User: The target is a DUF1330 domain-containing protein: MLNLLRFAEGGRESYRRYSRAVAETFLPRHGGEVLYAGEGAAALVAEEGQEWDAVLLVRYPSREAFLGMVADPEYREVAEWRTVALTEAVLQPTRPWGRPAPAEGADRA

The starting antibody Fv, numbered sequentially along each chain, is: VH: EVQLQESGAELVRPGTSVKMSCKAAGYTFTDSFIGWVKQRPGHGLEWIGDILPFGNAPNYNEKFKGKATLTADTSSSTAYMQLSSLTSEDSALYYCARGQLLNPNIFAYWGQGTLVTVSA VL: DIVMTQSPASLSASVGETVTITCRASENTEALITWYQQKQGKSPQLLVYNAKNLHEGVPSRFSGSGSGTQFSLKINSLQPEDFGSYYCQHSRIKSITFGTGTKLEIK

Predicted structure:
Amino acid sequence: MLNLLRFAEGGRESYRRYSRAVAETFLPRHGGEVLYAGEGAAALVAEEGQEWDAVLLVRYPSREAFLGMVADPEYREVAEWRTVALTEAVLQPTRPWGRPAPAEGADRA
Amino acid sequence: EVQLQESGAELVRPGTSVKMSCKAAGYTFTDSFIGWVKQRPGHGLEWIGDILPFGNAPNYNEKFKGKATLTADTSSSTAYMQLSSLTSEDSALYYCARGQLLNPNIFAYWGQGTLVTVSA
Amino acid sequence: DIVMTQSPASLSASVGETVTITCRASENTEALITWYQQKQGKSPQLLVYNAKNLHEGVPSRFSGSGSGTQFSLKINSLQPEDFGSYYCQHSRIKSITFGTGTKLEIK
Repeated sequence: MLNLLRFAEGGRESYRRYSRAVAETFLPRHGGEVLYAGEGAAALVAEEGQEWDAVLLVRYPSREAFLGMVADPEYREVAEWRTVALTEAVLQPTRPWGRPAPAEGADRA
Repeated sequence: EVQLQESGAELVRPGTSVKMSCKAAGYTFTDSFIGWVKQRPGHGLEWIGDILPFGNAPNYNEKFKGKATLTADTSSSTAYMQLSSLTSEDSALYYCARGQLLNPNIFAYWGQGTLVTVSA
Repeated sequence: DIVMTQSPASLSASVGETVTITCRASENTEALITWYQQKQGKSPQLLVYNAKNLHEGVPSRFSGSGSGTQFSLKINSLQPEDFGSYYCQHSRIKSITFGTGTKLEIK
């Protein structure tokens, strides 16, 4: 799951609360994993409005695992922190292109 | 385009039940909350509850627990609300509305409303 | 539960005027305020979410502001299509409450 984020005023702190709860409680419970998280820099190639304050890539085992997290009543309690943190967001599912891999690995994006 | 088509008007007697429908089109039905809202003149808008069709997981306003029952049928992309033990106070216009997956209380898309009239 | 009080309850204005509708919450809302427009005989339509963000397709003459317990919807240069009812909405995990409503009529 690719996340493209634009923060509201003061929203980084709210998003930090949210992301800590998700990483400590809900990703382990629902089988998810953060593969990448980073601060956005000035875009090198973009159309107007295509700059983001942060980019995250979170792996879920399935669409159903992600929806199971959203349906979790305890998750709904922390989701408010995400809502107030962001002025704009994209939540984009992806599927890996695949790669040559000679060895077994853990679940990955 | 996202569309929510609600069932037609109902004229019903006190003490009975009514079940209304909200058929969704133009998006993946399982991936968004469907909220239900009551509107009466003089009482404004009241949130009844919502349901995420994935897992058929309803949430209710405490005021409407026991009055309303929310369900969803993913095979027909249809959400349902049943109102029980009807009284004249249940006469209202009832909307379904689509909430966002991670912001379920922001209703960008609404049905046209189902008018329920409870009359002896 | 949080009580959402709108003022004024009704307002008459002419095309081209600027109006402001106020929504007050009984406790701090953390800016989880949404504004809806409802024209007579129609479903509500989303205008503003998270106090300040315009929904896609909403004209820029609409703007939301406020924080804490007091929020406003401002409409610059009223157009004939802007007349109708306006509702604020607060949402928290355990409480979703609509405001009392404001009716905006042609003077």

Advisor: All structures and binding effects here are computed, not measured, and may be mistaken.

User: The first trial changes heavy Phe54 to Leu, heavy Leu101 to Val and light Leu32 to Phe. What happens?

Advisor: Predicted binding is reduced, so the starting design remains the template. Originally, heavy Phe54 (CDR-H2) and Leu101 (CDR-H3) cover the target helix around Leu67, while light Leu32 (CDR-L1) meets target Glu80, Thr83 and Val84. The variant cannot be placed reliably, leaving the cause open.

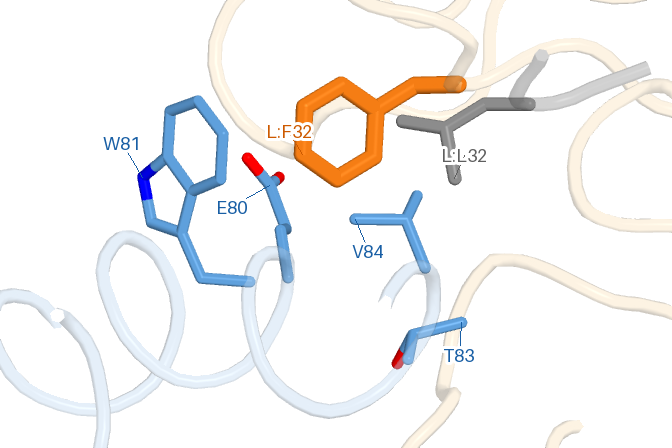
Light Leu32 to Phe near target Glu80, Thr83 and Val84, with the old side chain gray, the new orange and the target blue. Only one of the repeated predictions is pictured each time, with dashes for its possible hydrogen bonds; the discussion ignores those that don't recur across predictions.

User: What about light Lys52 to Arg and Ile93 to Thr?

Advisor: The pair is predicted to improve binding and enters the template. In CDR-L3, Ile93 rests against target Arg76 and Glu77, whereas Thr93 hydrogen-bonds through its backbone to Arg76 and Glu80, probably suiting this charged patch. Neither residue at light 52 makes a lasting contact.

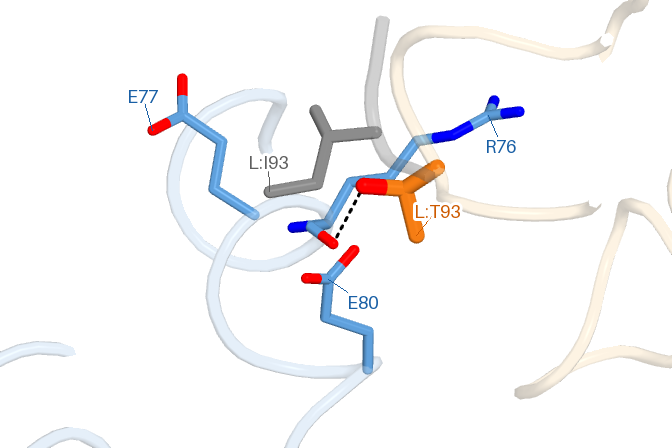
Light Ile93 to Thr beside target Arg76, Glu77 and Glu80.

User: And heavy Asp31 to Phe with Phe33 to Glu?

Advisor: These CDR-H1 edits are predicted to be severely damaging. No dependable pose emerges, but Phe cannot keep Asp31's salt bridge to target Arg63, and Glu would put charge where Phe33 touches target Val70.

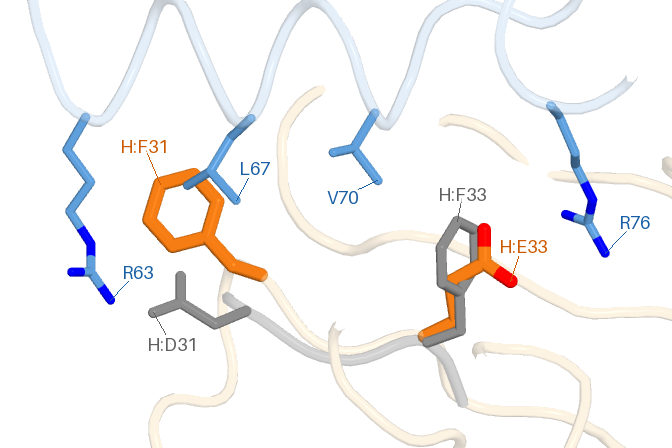
Heavy Asp31 to Phe and Phe33 to Glu, overlaid on the earlier pose near target Arg63 and Val70.

User: Light Ala31 to His and Arg92 to Ser?

Advisor: Predicted binding is improved, and both carry forward. Unlike Ala, His31 in CDR-L1 reaches target Val84, Leu86 and Thr87, hydrogen-bonding to Leu86's backbone. Light Asn50 and Asn53 also gain bonds to the target's Thr87 backbone. These gains may outweigh losing Arg92's salt bridge to target Glu80 and some CDR-H3 hydrogen bonds.

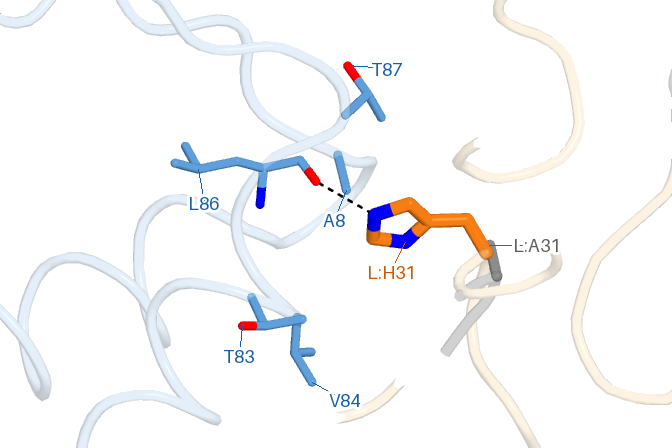
Light Ala31 to His near target Val84, Leu86 and Thr87, with the old binder overlaid on the new pose.

User: Heavy Phe33 to Leu and Leu52 to Gly, plus light Leu32 to Met and Thr93 to Pro?

Advisor: This set is predicted to weaken binding greatly. Without a trustworthy pose, reasons are tentative: Gly removes the side chain lying against target Val70 and Ala71, and Pro lacks the amide hydrogen and hydroxyl that Thr93 offers target Glu80.

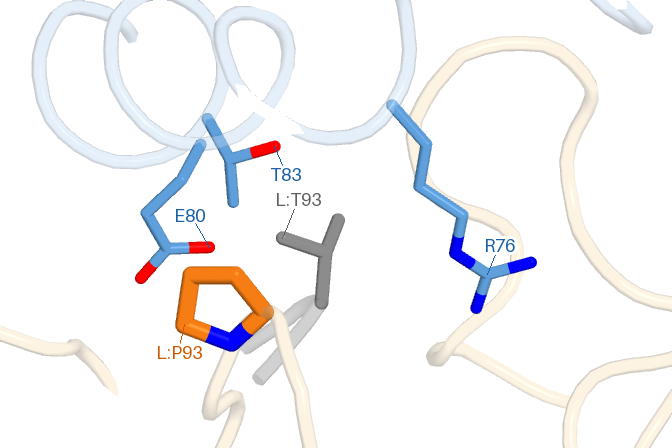
Light Thr93 to Pro, overlaid on the earlier pose near target Arg76, Glu80 and Thr83.

User: Heavy Leu102 to His, with light Ser91 to Asp and Ser92 to Phe?

Advisor: They are predicted to impair binding. Heavy Leu102 nestles among target Phe66, Val70, Arg82 and Leu91. His gains a hydrogen bond to Tyr75 but loses Val70 and Leu91, suggesting a preference for nonpolar side chains. Light Phe92 reaches target Val84, while light Asp91 finds no stable partner.

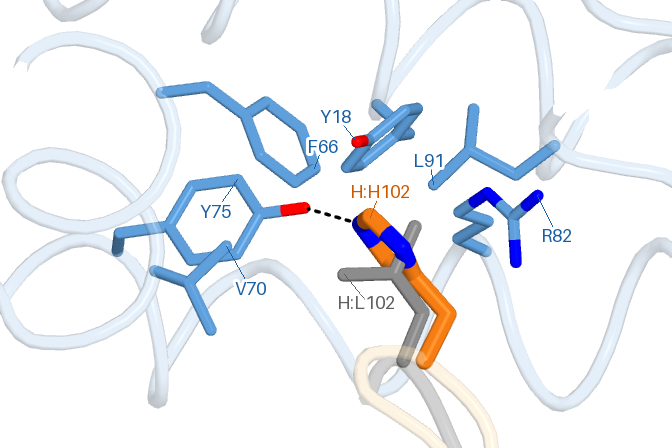
Heavy Leu102 to His among target Phe66, Val70, Tyr75, Arg82 and Leu91.

User: Heavy Phe54 to Tyr, with light Asn53 to Glu and Lys94 to Pro?

Advisor: Predicted binding is reduced. Light 53, in CDR-L2, trades its bond to target Thr87 for a probably repulsive approach to Glu88. Light Pro94 loses Lys's contact with target Glu80. Heavy Tyr54 keeps the ring's packing and adds a hydrogen bond to the target's Glu64 backbone.

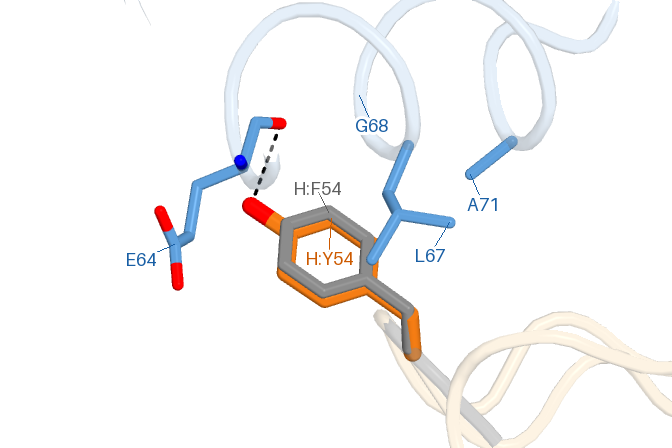
Heavy Phe54 to Tyr against target Glu64, Leu67 and Gly68.

User: Heavy Asp31 to Glu, Leu52 to Phe and Phe54 to Tyr, with light Asn53 to Lys?

Advisor: Together they are predicted to strengthen binding, giving a new template. Light Lys53 exchanges the target Thr87 bond for a salt bridge with Glu88. Heavy Glu31 still pairs with target Arg63, and both it and the larger Phe52 add contact with target Leu67. Heavy Tyr54 packs as Phe did. No edit can be credited alone.

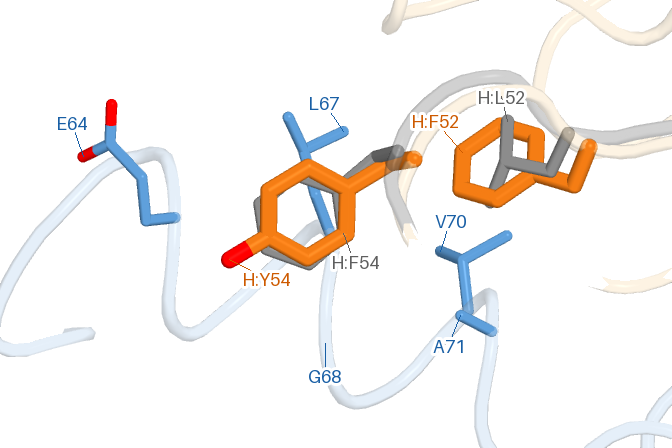
Heavy Phe54 to Tyr and Leu52 to Phe along target Glu64, Leu67, Val70 and Ala71.

User: Light His31 to Val and Leu32 to Gln?

Advisor: The pair is predicted to weaken binding. Val31 loses all of His's contacts, including the bond to target Leu86, plausibly because it is short and nonpolar. Gln32 touches target Val84 instead of Thr83.

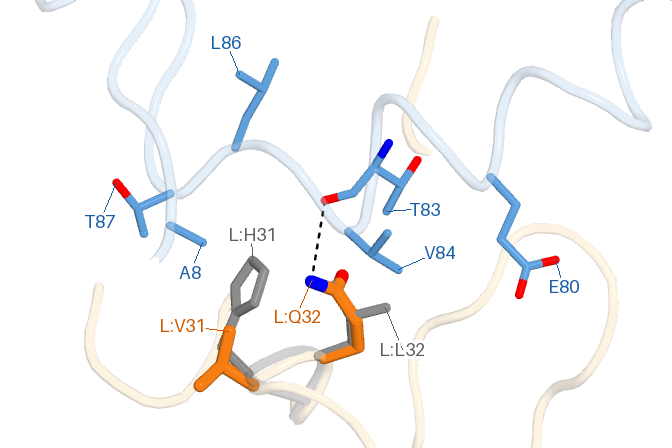
Light His31 to Val and Leu32 to Gln near target Thr83, Val84 and Leu86.

User: Light Leu32 to Tyr and Ser92 to Arg?

Advisor: Predicted binding is sharply reduced. Tyr32 meets target Glu80 and Val84 rather than Thr83, and Arg92 only grazes Glu80, where Ser had a hydrogen bond. Light His31 loses its hold on target Val84 and Leu86, so the added bulk may displace CDR-L1.

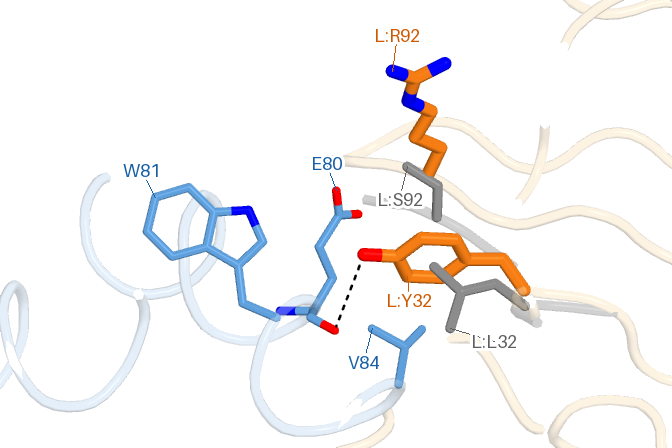
Light Leu32 to Tyr and Ser92 to Arg near target Glu80 and Val84, with the old binder overlaid on the new pose.

User: Heavy Thr30 to Ile, Phe52 to Asp and Pro104 to Leu?

Advisor: These are predicted to impair binding severely, and the pose is uncertain. Thr30 and Pro104 only skim the target, but Phe52 covers its Leu67, Val70 and Ala71, a nonpolar patch where burying a carboxylate is probably costly.

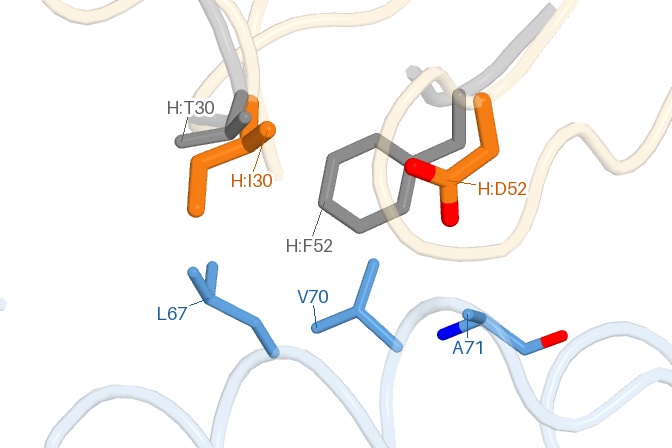
Heavy Phe52 to Asp and Thr30 to Ile, overlaid on the earlier pose near target Leu67, Val70 and Ala71.

User: Heavy Phe33 to Ile and Asn105 to Ser?

Advisor: Predicted binding is essentially unchanged, and the template stays. Ile33 loses Phe's contact with target Val70, which therefore seems dispensable. Heavy 105 has no steady partner either way.

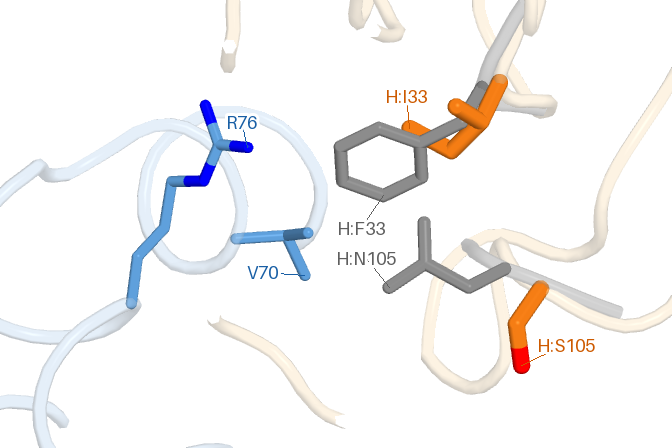
Heavy Phe33 to Ile and Asn105 to Ser with target Val70 and Arg76.

User: Heavy Phe33 to Tyr, Tyr54 to Thr and Asn103 to Asp?

Advisor: The combination is predicted to be highly damaging. Thr54 gives up the ring's contacts with target Glu64, Leu67 and Gly68, and heavy Phe52 also loses Leu67, so uncovering this helix may be responsible. Heavy 33 shifts from target Val70 to Arg76, while heavy 103 still just brushes Thr83.

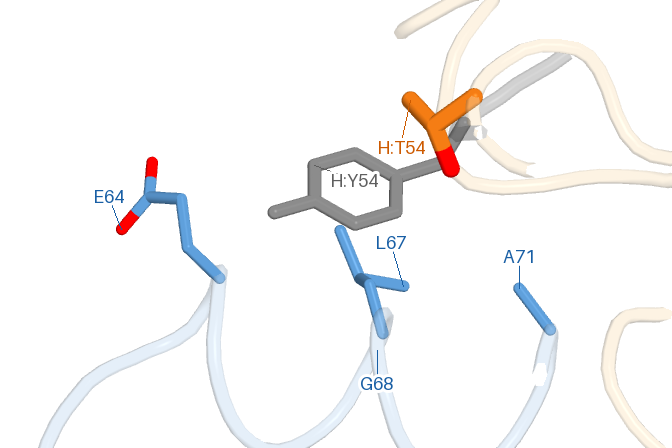
Heavy Tyr54 to Thr beside target Glu64, Leu67, Gly68 and Ala71.

User: Heavy Asn103 to Arg, with light Glu30 to Tyr and Lys94 to Leu?

Advisor: This set is predicted to be advantageous and joins the template. Leu94 lies against target Arg76 and Glu80, perhaps along their carbon stems, where Lys had no lasting contact. Arg103 meets target Thr83 more fully, and Tyr30 retains the Val84 contact. Light Thr93 also gains hydrogen bonds to target Arg76 and Thr83.

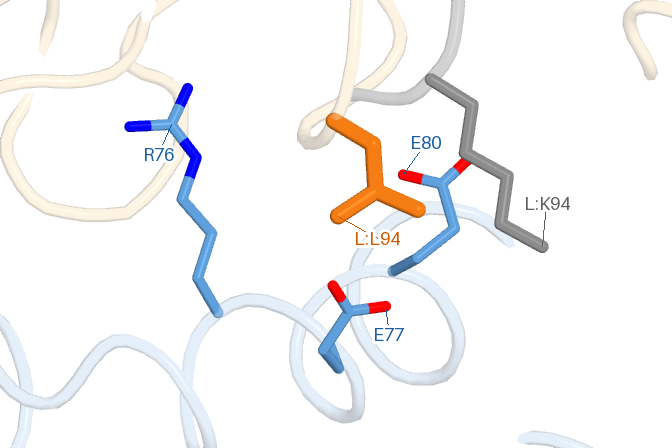
Light Lys94 to Leu beside target Arg76, Glu77 and Glu80.

User: Heavy Glu31 to Gly and Tyr54 to Glu, with light His31 to Ser and Leu32 to Gly?

Advisor: Predicted binding is greatly reduced, with no reliable placement. The smaller residues would presumably abandon target Arg63, Thr83 and Leu86, while heavy Glu54 would bring like charge toward target Glu64.

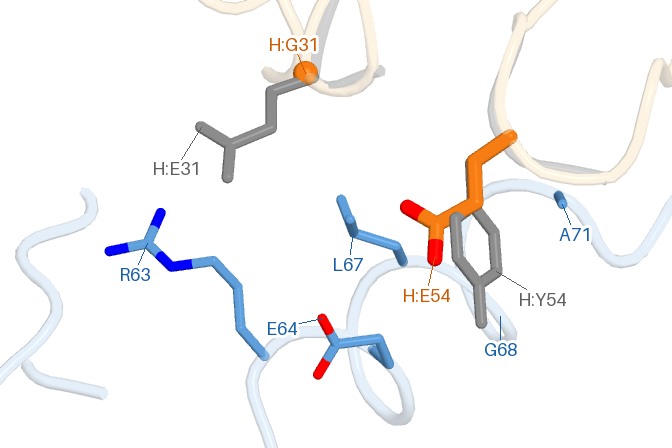
Heavy Tyr54 to Glu and Glu31 to Gly, overlaid on the earlier pose near target Arg63, Glu64 and Leu67.

User: Heavy Tyr54 to His and Asn59 to Leu, with light Thr93 to Tyr?

Advisor: They are predicted to be tolerated, with about equal binding, and are not kept. His54 retains target Glu64 and Leu67 but not Gly68, and Leu59 still touches target Arg76. Tyr93 preserves the backbone bonds, and its extra packing on target Arg76 and Ala79 may offset losing Thr's side-chain bonds.

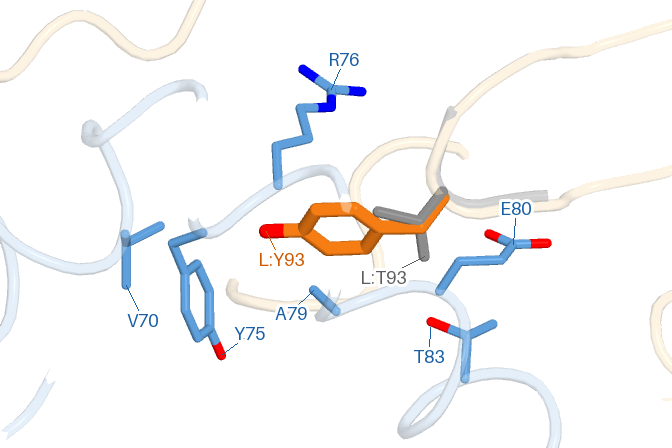
Light Thr93 to Tyr among target Arg76, Ala79, Glu80 and Thr83.

User: Heavy Thr30 to Ile and Asn105 to Leu?

Advisor: These are predicted to weaken binding. Ile30 makes fuller contact with target Leu67, and heavy 105 remains unengaged. Elsewhere, heavy Asp50 loses its salt bridge to target Arg76, and heavy Asn59 loses that partner too. This may explain the drop, though its link to either edit is unclear.

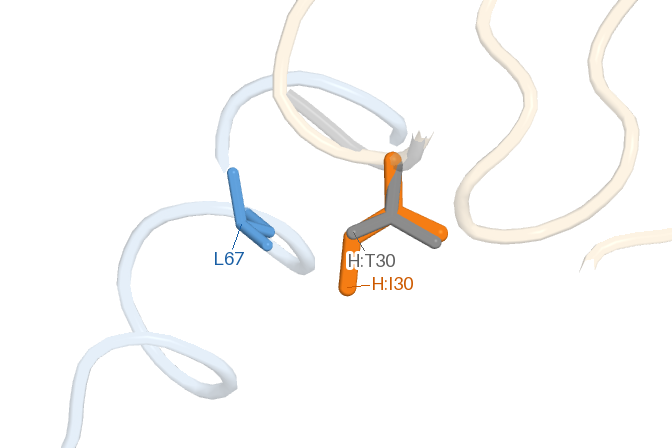
Heavy Thr30 to Ile beside target Leu67.

User: Which design is best overall?

Advisor: The template that gains heavy Arg103, light Tyr30 and light Leu94. It also carries heavy Glu31, Phe52 and Tyr54, and light His31, Arg52, Lys53, Ser92 and Thr93. Predicted binding is greatly improved over the start, with moderate confidence in the interface. Its sequence is: VH: EVQLQESGAELVRPGTSVKMSCKAAGYTFTESFIGWVKQRPGHGLEWIGDIFPYGNAPNYNEKFKGKATLTADTSSSTAYMQLSSLTSEDSALYYCARGQLLRPNIFAYWGQGTLVTVSA VL: DIVMTQSPASLSASVGETVTITCRASENTYHLITWYQQKQGKSPQLLVYNARKLHEGVPSRFSGSGSGTQFSLKINSLQPEDFGSYYCQHSSTLSITFGTGTKLEIK

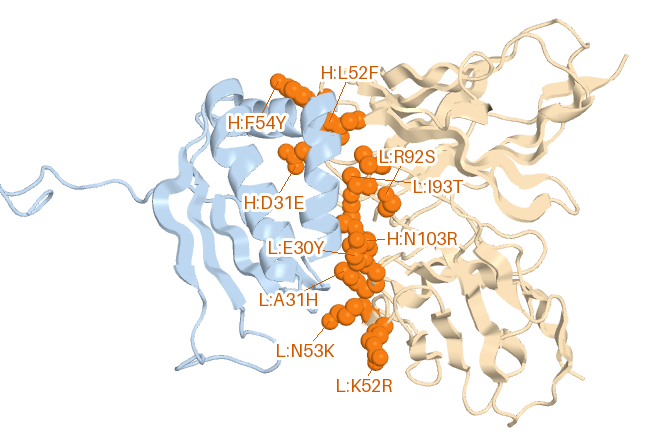
The final complex, with the target pale blue, the binder pale orange and side chains that differ from the start as orange spheres.

User: What does this target want from a binder?

Advisor: Because edits come in groups, individual preferences are inferred. On the heavy chain, the predictions favor a large hydrophobe at 52, a ring at 54 and leucines at 101 and 102, covering target Phe66 through Ala71 and Leu91. Acids at heavy 31 and 50 pair with target Arg63 and Arg76.

On the light chain, they favor His31 bonding to the target's Leu86 backbone, Leu32 against target Thr83, and a positive residue at 53 facing target Glu88. Around target Arg76 and Glu80, they favor a small polar light 92, an available backbone amide at 93 and Leu at 94.

They disfavor acids at heavy 52, heavy 54 or light 53, bulky rings at light 32, proline at light 93, and trimming away the rings at heavy 54 or light 31.